Designing a minibinder against a DUF1273 family protein

The target is a DUF1273 family protein from Rudanella paleaurantiibacter.

Target sequence: MLRTIIKIMVIAFAGRRIDALDSEEVRFPLSQVPLIRQRIENKLINLNCNTLICSGACGSDLIALSVARSLDIKRELLLPYSVEIFRRESVTDRPGNWGELFDQIVQELTLNKSITILNFDERDPQTYFKTNEKLVEKAIIISKKQSINYLHNTIGLIVWEGRSYGTNDTTNNFKKVAINQGLIIEEILTI

Starting binder, 89 residues: MSREEEIEEIKEEIDELYELAEAEGDRELMRFLLRVKMAFLFFPEELLDLAKRIAEAYREYKRTGDKEGFIEALEEVGEEYDEFIESLQ

The two are predicted to dock like this:
């Protein structure tokens, strides 16, 4: 009887990329990857998540996609532009061996038709903000198919150090978009 | 064999074990192997001994069929993995 009242959650996801080698600010050090993976895993289980919608950047996104696979959670990958350009610009430009993981995840999600190329312009400074809007929009669409009370079952999950660093903070923008759309906000700190 | 070749061989054996776990529907083993695989991708030197013990336990299991011994070995490795995670906090 108790299990029939447990809500099943749809998660729109965003978070920090791994810190660049020359970064003056510590936001997500590479050394924290195994710990953050564990924290994401625990959070997805505790929220009773059945669907994760995110992009594919190194760090938080790829960790979350790997965790979702291990938990048999449905994954929806949204890329702002072509796989090849995204890999260069957002996956392999930071420390770590993220390219191999990205390639495996893209192959898996292509085979099961769970990848969407949004065809935004990579030179448009608004590209990643537009991507955030699509992540939240897709989570709401999926959640509406599952529940009349879809906003109570739709979560914006954010992995970051908890501090905004200015006007081009894509993770903070995701949080604002999710709040404006009425999503429940959950956070995991990287430090 | 070079260190890099040793690491790659261990990754291949872990991937083979993952496929076995998937075929048998052993979801807990699948989750554990993916945790180790990701951690080993980024910390191969720090986790080499742990990853080797998984591979060695799997080889022994293939040779003998001793499933209880295999499970016990993996549970011990799992406790060591948890200690590694706590050391990062």
């Amino acid at each position: 009887m108790l299990r029939t009242i447990i809500k099943i959650m749809v998660i729109a996801f965003a978070g920090r990329r791994i810190d660049a080698l020359d970064s003056e600010e510590v936001r997500f050090p590479l050394s924290q990857v195994p710990l953050i993976r564990q924290r994401i895993e625990n959070k997805l289980i505790n929220l009773n998540c059945n669907t994760l919608i995110c992009s594919g950047a190194c760090g938080s996104d790829l960790i979350a996609l790997s965790v979702a696979r291990s938990l048999d959670i449905k994954r929806e990958l949204l890329l702002p532009y072509s796989v090849e350009i995204f890999r260069r610009e957002s996956v392999t430009d930071r420390p770590g061996n993220w390219g191999e993981l990205f390639d495996q995840i893209v192959q898996e999600l292509t085979l099961n038709k769970s990848i969407t190329i949004l065809n935004f312009d990579e030179r448009d400074p608004q590209t990643y903000f537009k991507t955030n809007e699509k992540l939240v929009e897709k989570a709401i669409i999926i959640s509406k198919k599952q529940s009349i009370n879809y906003l109570h079952n739709t979560i914006g999950l954010i992995v970051w150090e908890g501090r905004s660093y200015g006007t081009n903070d894509t993770t903070n923008n995701f949080k604002k978009v999710a709040i404006n759309q009425g999503l429940i906000i959950e956070e995991i700190l990287t430090i | 064999m070079s260190r890099e070749e040793e690491i790659e061989e261990i990754k291949e054996e872990i991937d083979e074990l993952y496929e076995l776990a998937e075929a048998e529907g052993d979801r807990e083993l699948m989750r554990f192997l993916l945790r180790v695989k990701m951690a080993f991708l980024f910390f191969p030197e720090e986790l080499l001994d742990l990853a080797k013990r998984i591979a060695e336990a799997y080889r022994e299991y293939k040779r003998t069929g001793d499933k209880e011994g295999f499970i016990e070995a993996l549970e011990e490795v799992g406790e060591e993995y948890d200690e590694f995670i706590e050391s990062l906090q």

Every structure and outcome here comes from computer prediction, not from an experiment.

1. Claim: changing the binder's Glu60 to Ala and Leu88 to Arg improves predicted binding. Agree or disagree? Disagree; it is about equal, and the starting design remains the parent. Position 60, in helix 3, has no steady target contact either way. In helix 4, Leu88 rests against target Pro34 and Leu35, whereas Arg only grazes target Ser31, Gln32 and Leu35, suggesting that this packing is dispensable here.

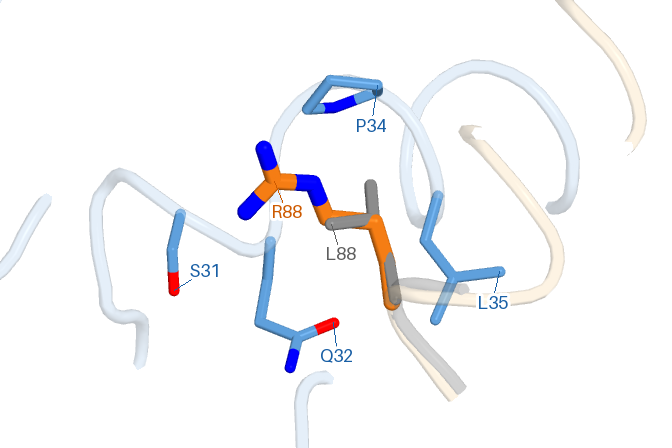
Binder Leu88 to Arg, with the old side chain gray, the new one orange, and target Ser31, Gln32, Pro34 and Leu35 blue. The close-ups each come from a single predicted structure, whose polar contacts are dashed; only those that persist from model to model count as bonds in the text.

2. Are Arg31 to Ile and Leu88 to Trp predicted to strengthen or weaken binding? To weaken it, so the parent stays. Arg31, in helix 2, lies against target Ser70 and Leu71 and hydrogen-bonds to the Ser70 backbone. Ile cannot make that bond, and Trp may be too bulky at 88, but the mutant has no reliable pose to check.

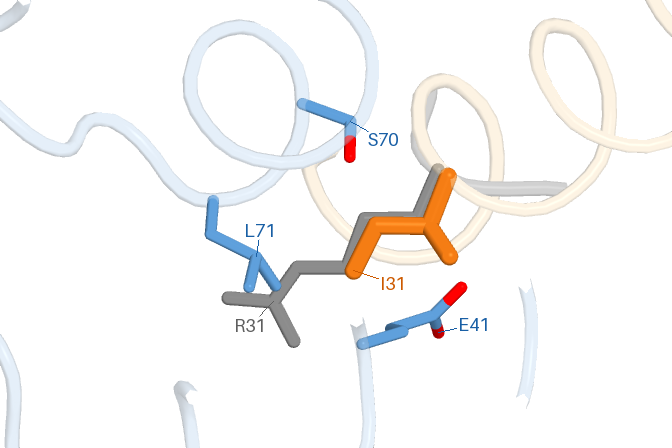
Arg31 to Ile, beside target Glu41, Ser70 and Leu71.

3. Do Phe42 to Tyr and Leu88 to Arg make the binder stickier in the prediction? No, far less sticky, and both are dropped. Phe42, in helix 2, sits among target Leu30, Val33, Gly96 and Trp98. The mutant's placement is uncertain, but Arg88 is tolerated in the first mutant, so suspicion falls on Tyr's hydroxyl entering a largely nonpolar patch.

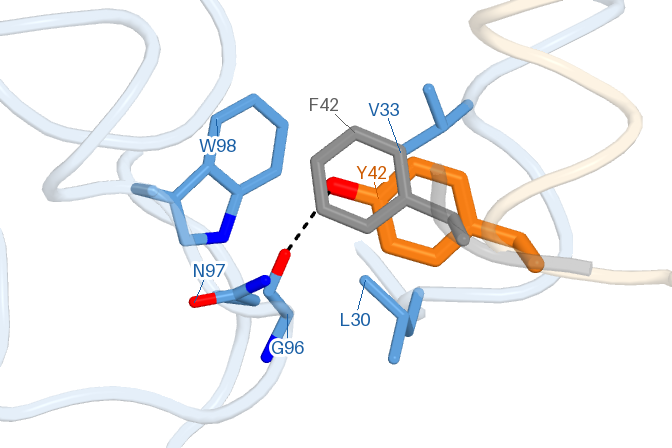
Phe42 to Tyr, among target Leu30, Val33, Gly96, Asn97 and Trp98.

4. Claim: Tyr18 to Met with Phe42 to Lys gives a better predicted binder. Agree or disagree? Disagree; it is far worse, and the parent stands. No dependable pose emerges. Met cannot reproduce the hydrogen bond from Tyr18, in helix 1, to target Arg69, while Lys brings a charge to the greasy site around Phe42. Either could hurt.

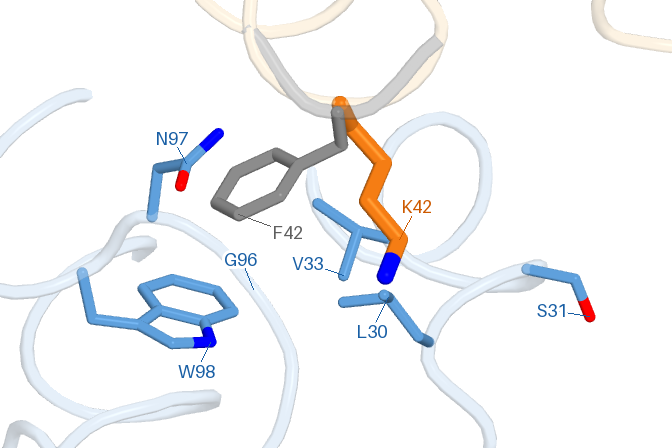
Phe42 to Lys, overlaid on the parent's pose near target Leu30, Val33 and Trp98.

5. Should Arg27 to Lys and Tyr81 to Lys strengthen or weaken predicted binding? They weaken it greatly and are discarded. Arg27, in helix 2, forms a salt bridge with target Asp72; Lys keeps the charge but has less reach. Tyr81, in helix 4, has no steady target contact, though it may support the fold. With the pose unresolved, the cause is open.

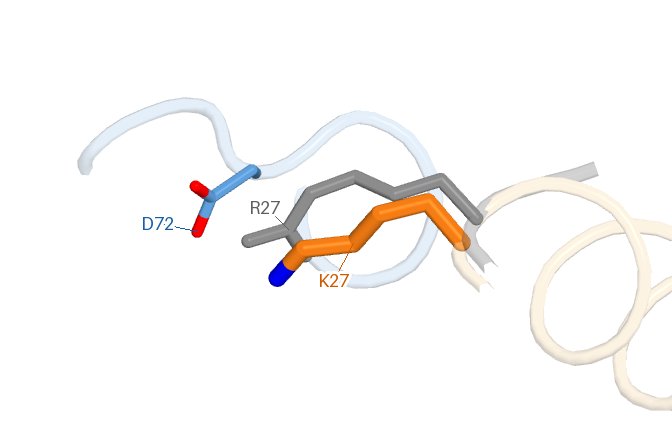
Arg27 to Lys, beside target Asp72.

6. Is the binder predicted to be stickier with Arg35 to Ser and Phe42 to Ile? Yes, far stickier, and this mutant becomes the parent. In helix 2, Ser35 still touches target Arg37 without the like-charge pairing, but gives up a salt bridge to target Glu41. Ile42 keeps target Leu30 and Val33 while leaving Gly96 and Trp98. Elsewhere, binder Lys11 and Glu19 gain salt bridges to target Glu100 and Arg69, while Tyr18 and Arg31 lose their hydrogen bonds. A compact nonpolar residue at 42 may seat the helix better, though neither substitution is tested alone.

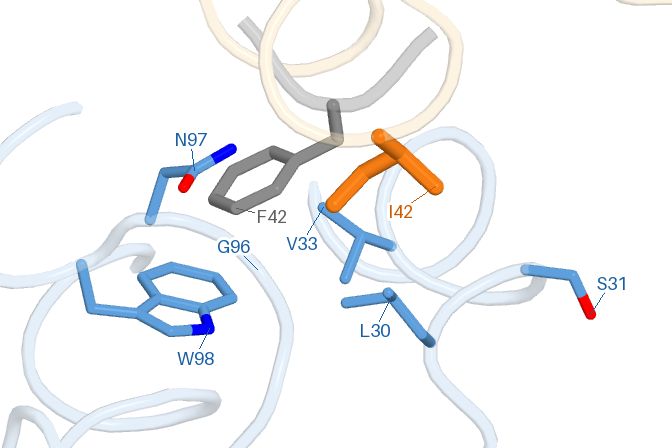
Phe42 to Ile, near target Leu30, Val33, Gly96 and Trp98.

7. Claim: Arg27 to Tyr with Met30 to Gly beats the parent in predicted binding. Agree or disagree? Disagree; it falls far behind and is dropped. Arg27 pairs with target Asp72 and hydrogen-bonds to the backbone of target Arg69, while Met30 leans on target Ser70. Neither replacement holds a steady contact, and Gly may also loosen helix 2.

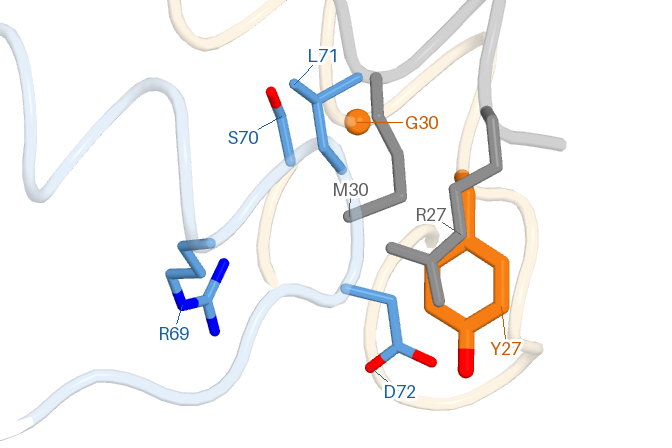
Arg27 to Tyr and Met30 to Gly, beside target Arg69, Ser70, Leu71 and Asp72.

8. Will Glu22 to Met and Arg31 to Lys strengthen or weaken modelled binding? They weaken it sharply, leaving the parent unchanged. Glu22, in helix 1, makes a salt bridge to target Arg69 that neutral Met cannot. Arg31 now bridges to target Glu41 and touches Leu71, a dual role that Lys may fill poorly. The mutant yields no trustworthy pose.

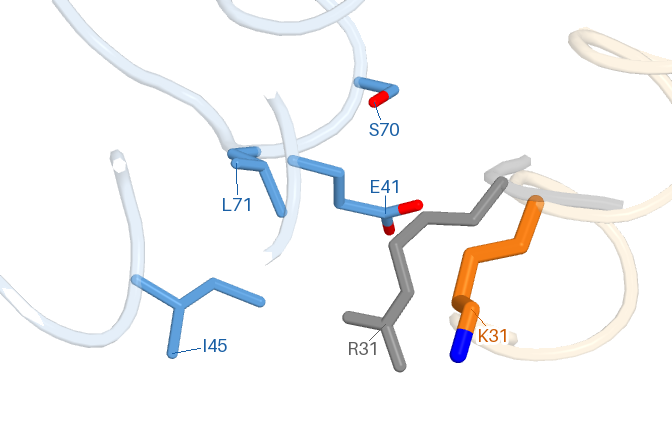
Arg31 to Lys, near target Glu41, Ile45, Ser70 and Leu71.

9. Do Leu34 to Pro and Ser35 to Arg make for a stickier binder in the model? Yes, and both are carried forward. In helix 2, Leu34 packs against target Ser66 and Val67, whereas Pro only brushes target Arg37, Ser66 and Ser70. The restored Arg35 regains its salt bridge to target Glu41, despite nearby Arg37, and binder Met30 gains a backbone hydrogen bond to target Ser70. Pro usually disrupts helices, so the gain is surprising; perhaps it reshapes this one usefully.

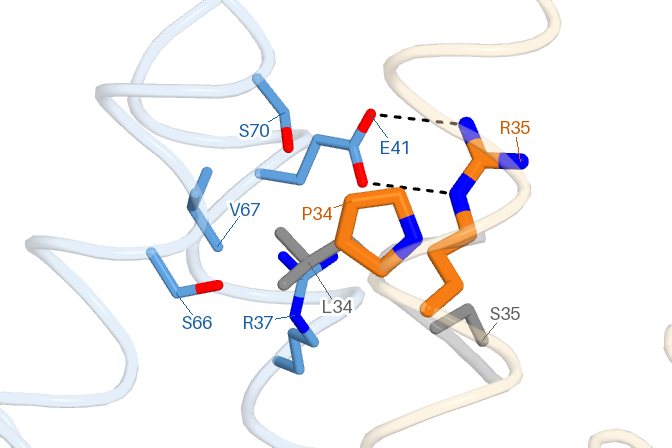
Leu34 to Pro and Ser35 to Arg, facing target Arg37, Glu41, Ser66, Val67 and Ser70.

10. Claim: Arg27 to Glu with Arg31 to Asn raises predicted affinity. Agree or disagree? Disagree; it drops steeply, and the parent stays. Arg27 hydrogen-bonds to the backbone of target Ser70 and Leu71, and Arg31 rests on Leu71. Glu27 finds no steady partner, and Asn31 barely reaches target Glu41. Long, positive side chains seem better suited to this region, with its backbone carbonyls and acidic residues.

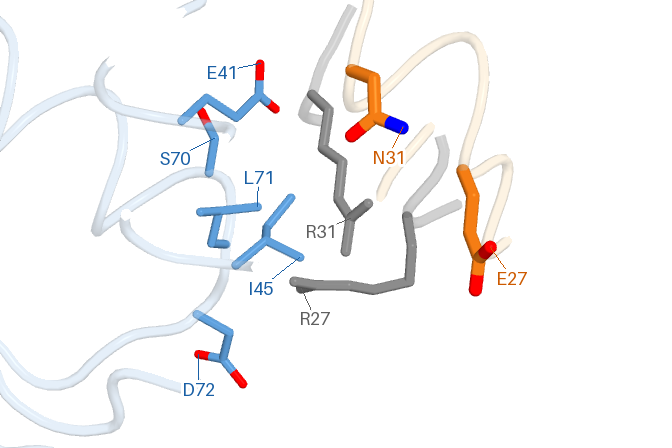
Arg27 to Glu and Arg31 to Asn, near target Glu41, Ser70, Leu71 and Asp72.

11. Are Met38 to Ile and Glu45 to Pro expected to strengthen or weaken binding? To strengthen it, giving a new parent. In helix 2, Met38 contacts target Val33, Arg37 and Ile63; the shorter Ile sits on target Pro34 and Arg37. Position 45 has no steady target contact, but Pro may stiffen the start of helix 3. The backbones of binder Phe40 and Leu41 gain hydrogen bonds to target Asn97, plausibly outweighing lost bonds from binder Glu22 and Met30. The credit cannot be divided.

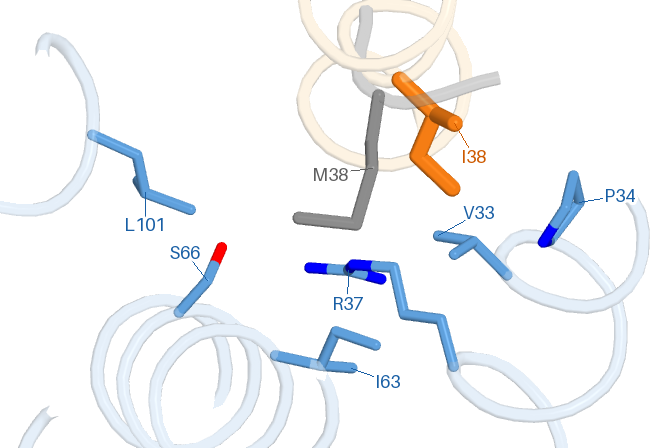
Met38 to Ile, near target Val33, Pro34, Arg37 and Ile63.

12. Do Phe40 to Ile and Phe43 to Glu increase predicted stickiness? No, they cut it severely and are dropped. Position 40, in helix 2, loses its backbone hydrogen bond to target Asn97, and position 43, in the following loop, loses its faint touch on that residue. Ile has the same backbone groups, so the effect is probably indirect: the rings may hold this turn in shape.

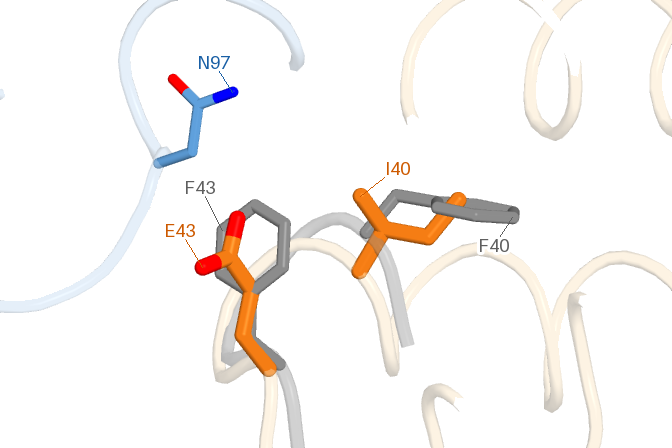
Phe40 to Ile and Phe43 to Glu, beside target Asn97.

13. Claim: Ile38 to Lys with Leu47 to Tyr is predicted to bind better. Agree or disagree? Disagree; it is far worse, and the parent remains. Ile38 and Leu47, the latter in helix 3, both press on target Pro34. The mutant cannot be placed with confidence, but Lys would put a positive charge beside target Arg37, and Tyr could crowd the proline.

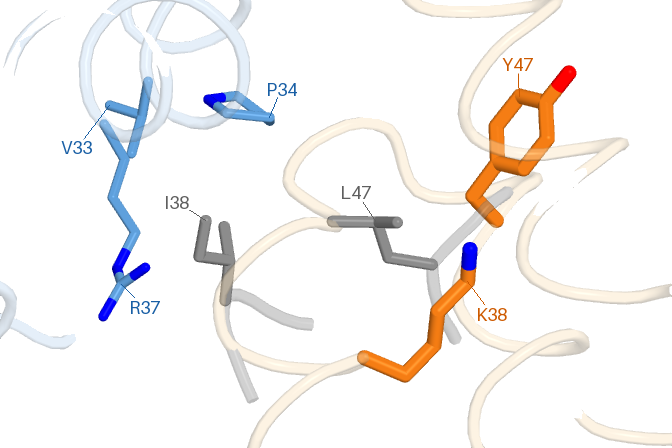
Ile38 to Lys and Leu47 to Tyr, overlaid on the parent's pose by target Val33, Pro34 and Arg37.

14. Do Ile42 to Lys and Leu88 to Glu strengthen or weaken computed binding? They weaken it greatly, and neither is kept. Ile42 covers target Leu30, Val33 and Pro34, while Leu88 covers target Pro34 and Leu35. Both nonpolar contacts are offered a charge, and the pose becomes uncertain. As in the fourth mutant, burying Lys at 42 is a likely cost.

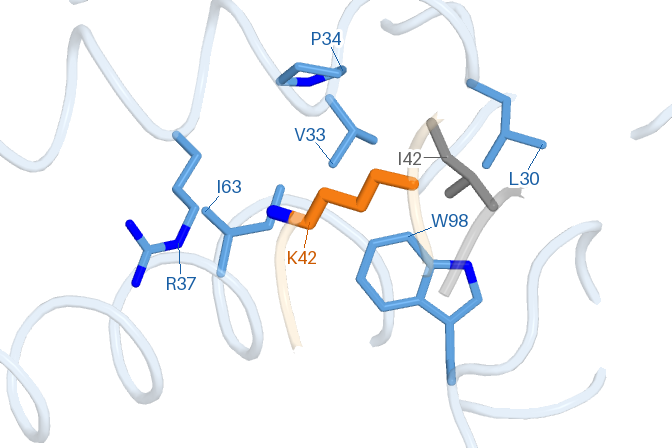
Ile42 to Lys, overlaid on the parent's pose near target Leu30, Val33, Pro34 and Trp98.

15. Is the binder modelled as stickier with Glu19 to Gln and Pro34 to Glu? No, less sticky, so the parent stays. Position 19, in helix 1, goes from no steady contact to grazing target Arg69. Glu34 touches much more than Pro does, forming a salt bridge with target Arg37 and a hydrogen bond with Ser66. However, it approaches the like-charged target Glu41, and binder Arg35 loses its salt bridge there, which may outweigh the gains.

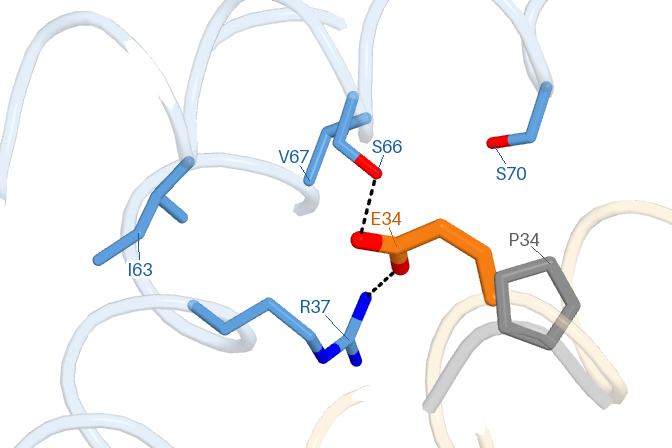
Pro34 to Glu, among target Arg37, Ile63, Ser66, Val67 and Ser70.

16. Claim: Pro34 to Leu with Ile85 to Tyr improves modelled binding. Agree or disagree? Disagree; it is far worse and is discarded. Leu34 trades light contact with target Arg37 and Ser70 for packing on Ser66. In helix 4, Tyr85 keeps target Pro34 but loses Leu35. Binder Ile38 and Phe84 leave target Pro34, and Phe40 loses its bond to target Asn97, suggesting that extra bulk unsettles the fit.

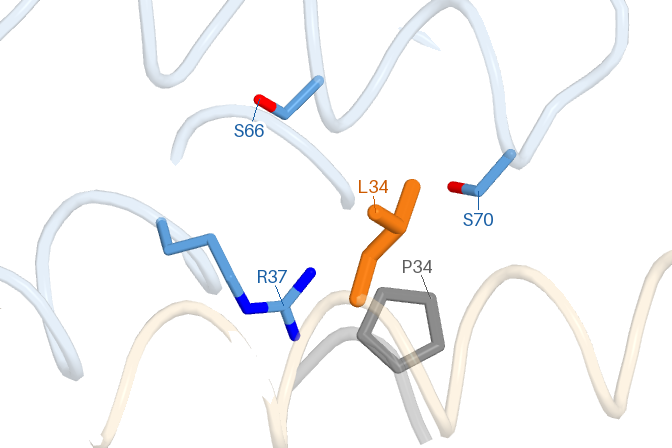
Pro34 to Leu, beside target Arg37, Ser66 and Ser70.

17. Are Lys11 to Leu and Leu41 to Met predicted to strengthen or weaken binding? To weaken it greatly, so the parent stands. In helix 1, Leu11 cannot keep Lys's salt bridge to target Glu100. Leu41, in helix 2, nestles against target Asn97, Trp98 and Leu101, whereas Met contacts Glu100 and Leu101. The pose shifts and the backbone bonds to Asn97 disappear, suggesting that one or both original residues anchor this side.

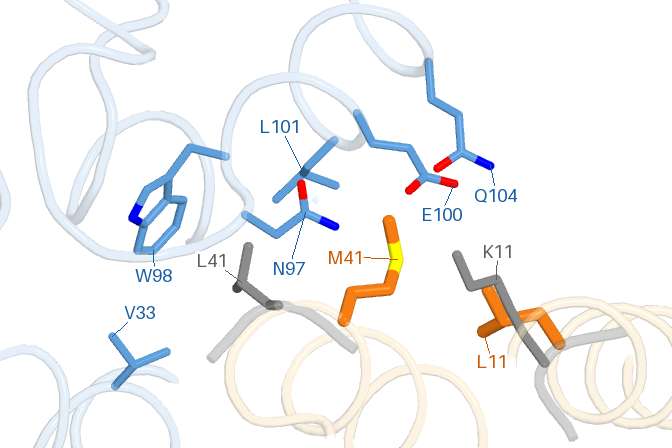
Leu41 to Met and Lys11 to Leu, near target Asn97, Trp98, Glu100 and Leu101.

The best design overall is the eleventh mutant, confidently modelled and predicted to bind far better than the start. It carries Leu34 to Pro, Met38 to Ile, Phe42 to Ile and Glu45 to Pro, with Arg35 restored.

Final sequence: MSREEEIEEIKEEIDELYELAEAEGDRELMRFLPRVKIAFLIFPPELLDLAKRIAEAYREYKRTGDKEGFIEALEEVGEEYDEFIESLQ

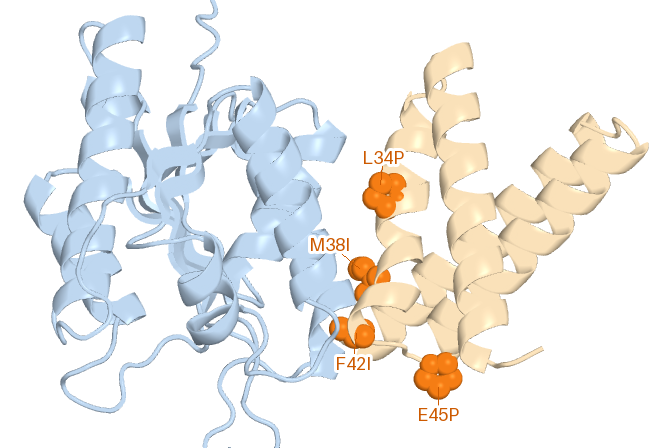
The final complex, with the target pale blue, the binder pale orange, and side chains that differ from the start as orange spheres.

The predictions favor nonpolar cover for target Leu30, Val33, Pro34 and Leu35, supplied by binder Ile38, Ile42, Leu47, Phe84, Ile85 and the more forgiving Leu88. They favor Leu41 against target Trp98 and Leu101, with the backbone at binder positions 40 and 41 bonding to target Asn97. Around this core, they favor binder Lys11 and Arg35 opposite target Glu100 and Glu41, Arg at 27 and 31, and Pro over Leu or Glu at 34.

They disfavor Lys at binder positions 38 and 42, Tyr at 42, and replacing Phe40 and Phe43 together. Because every mutant carries paired substitutions, these single-position preferences remain inferences.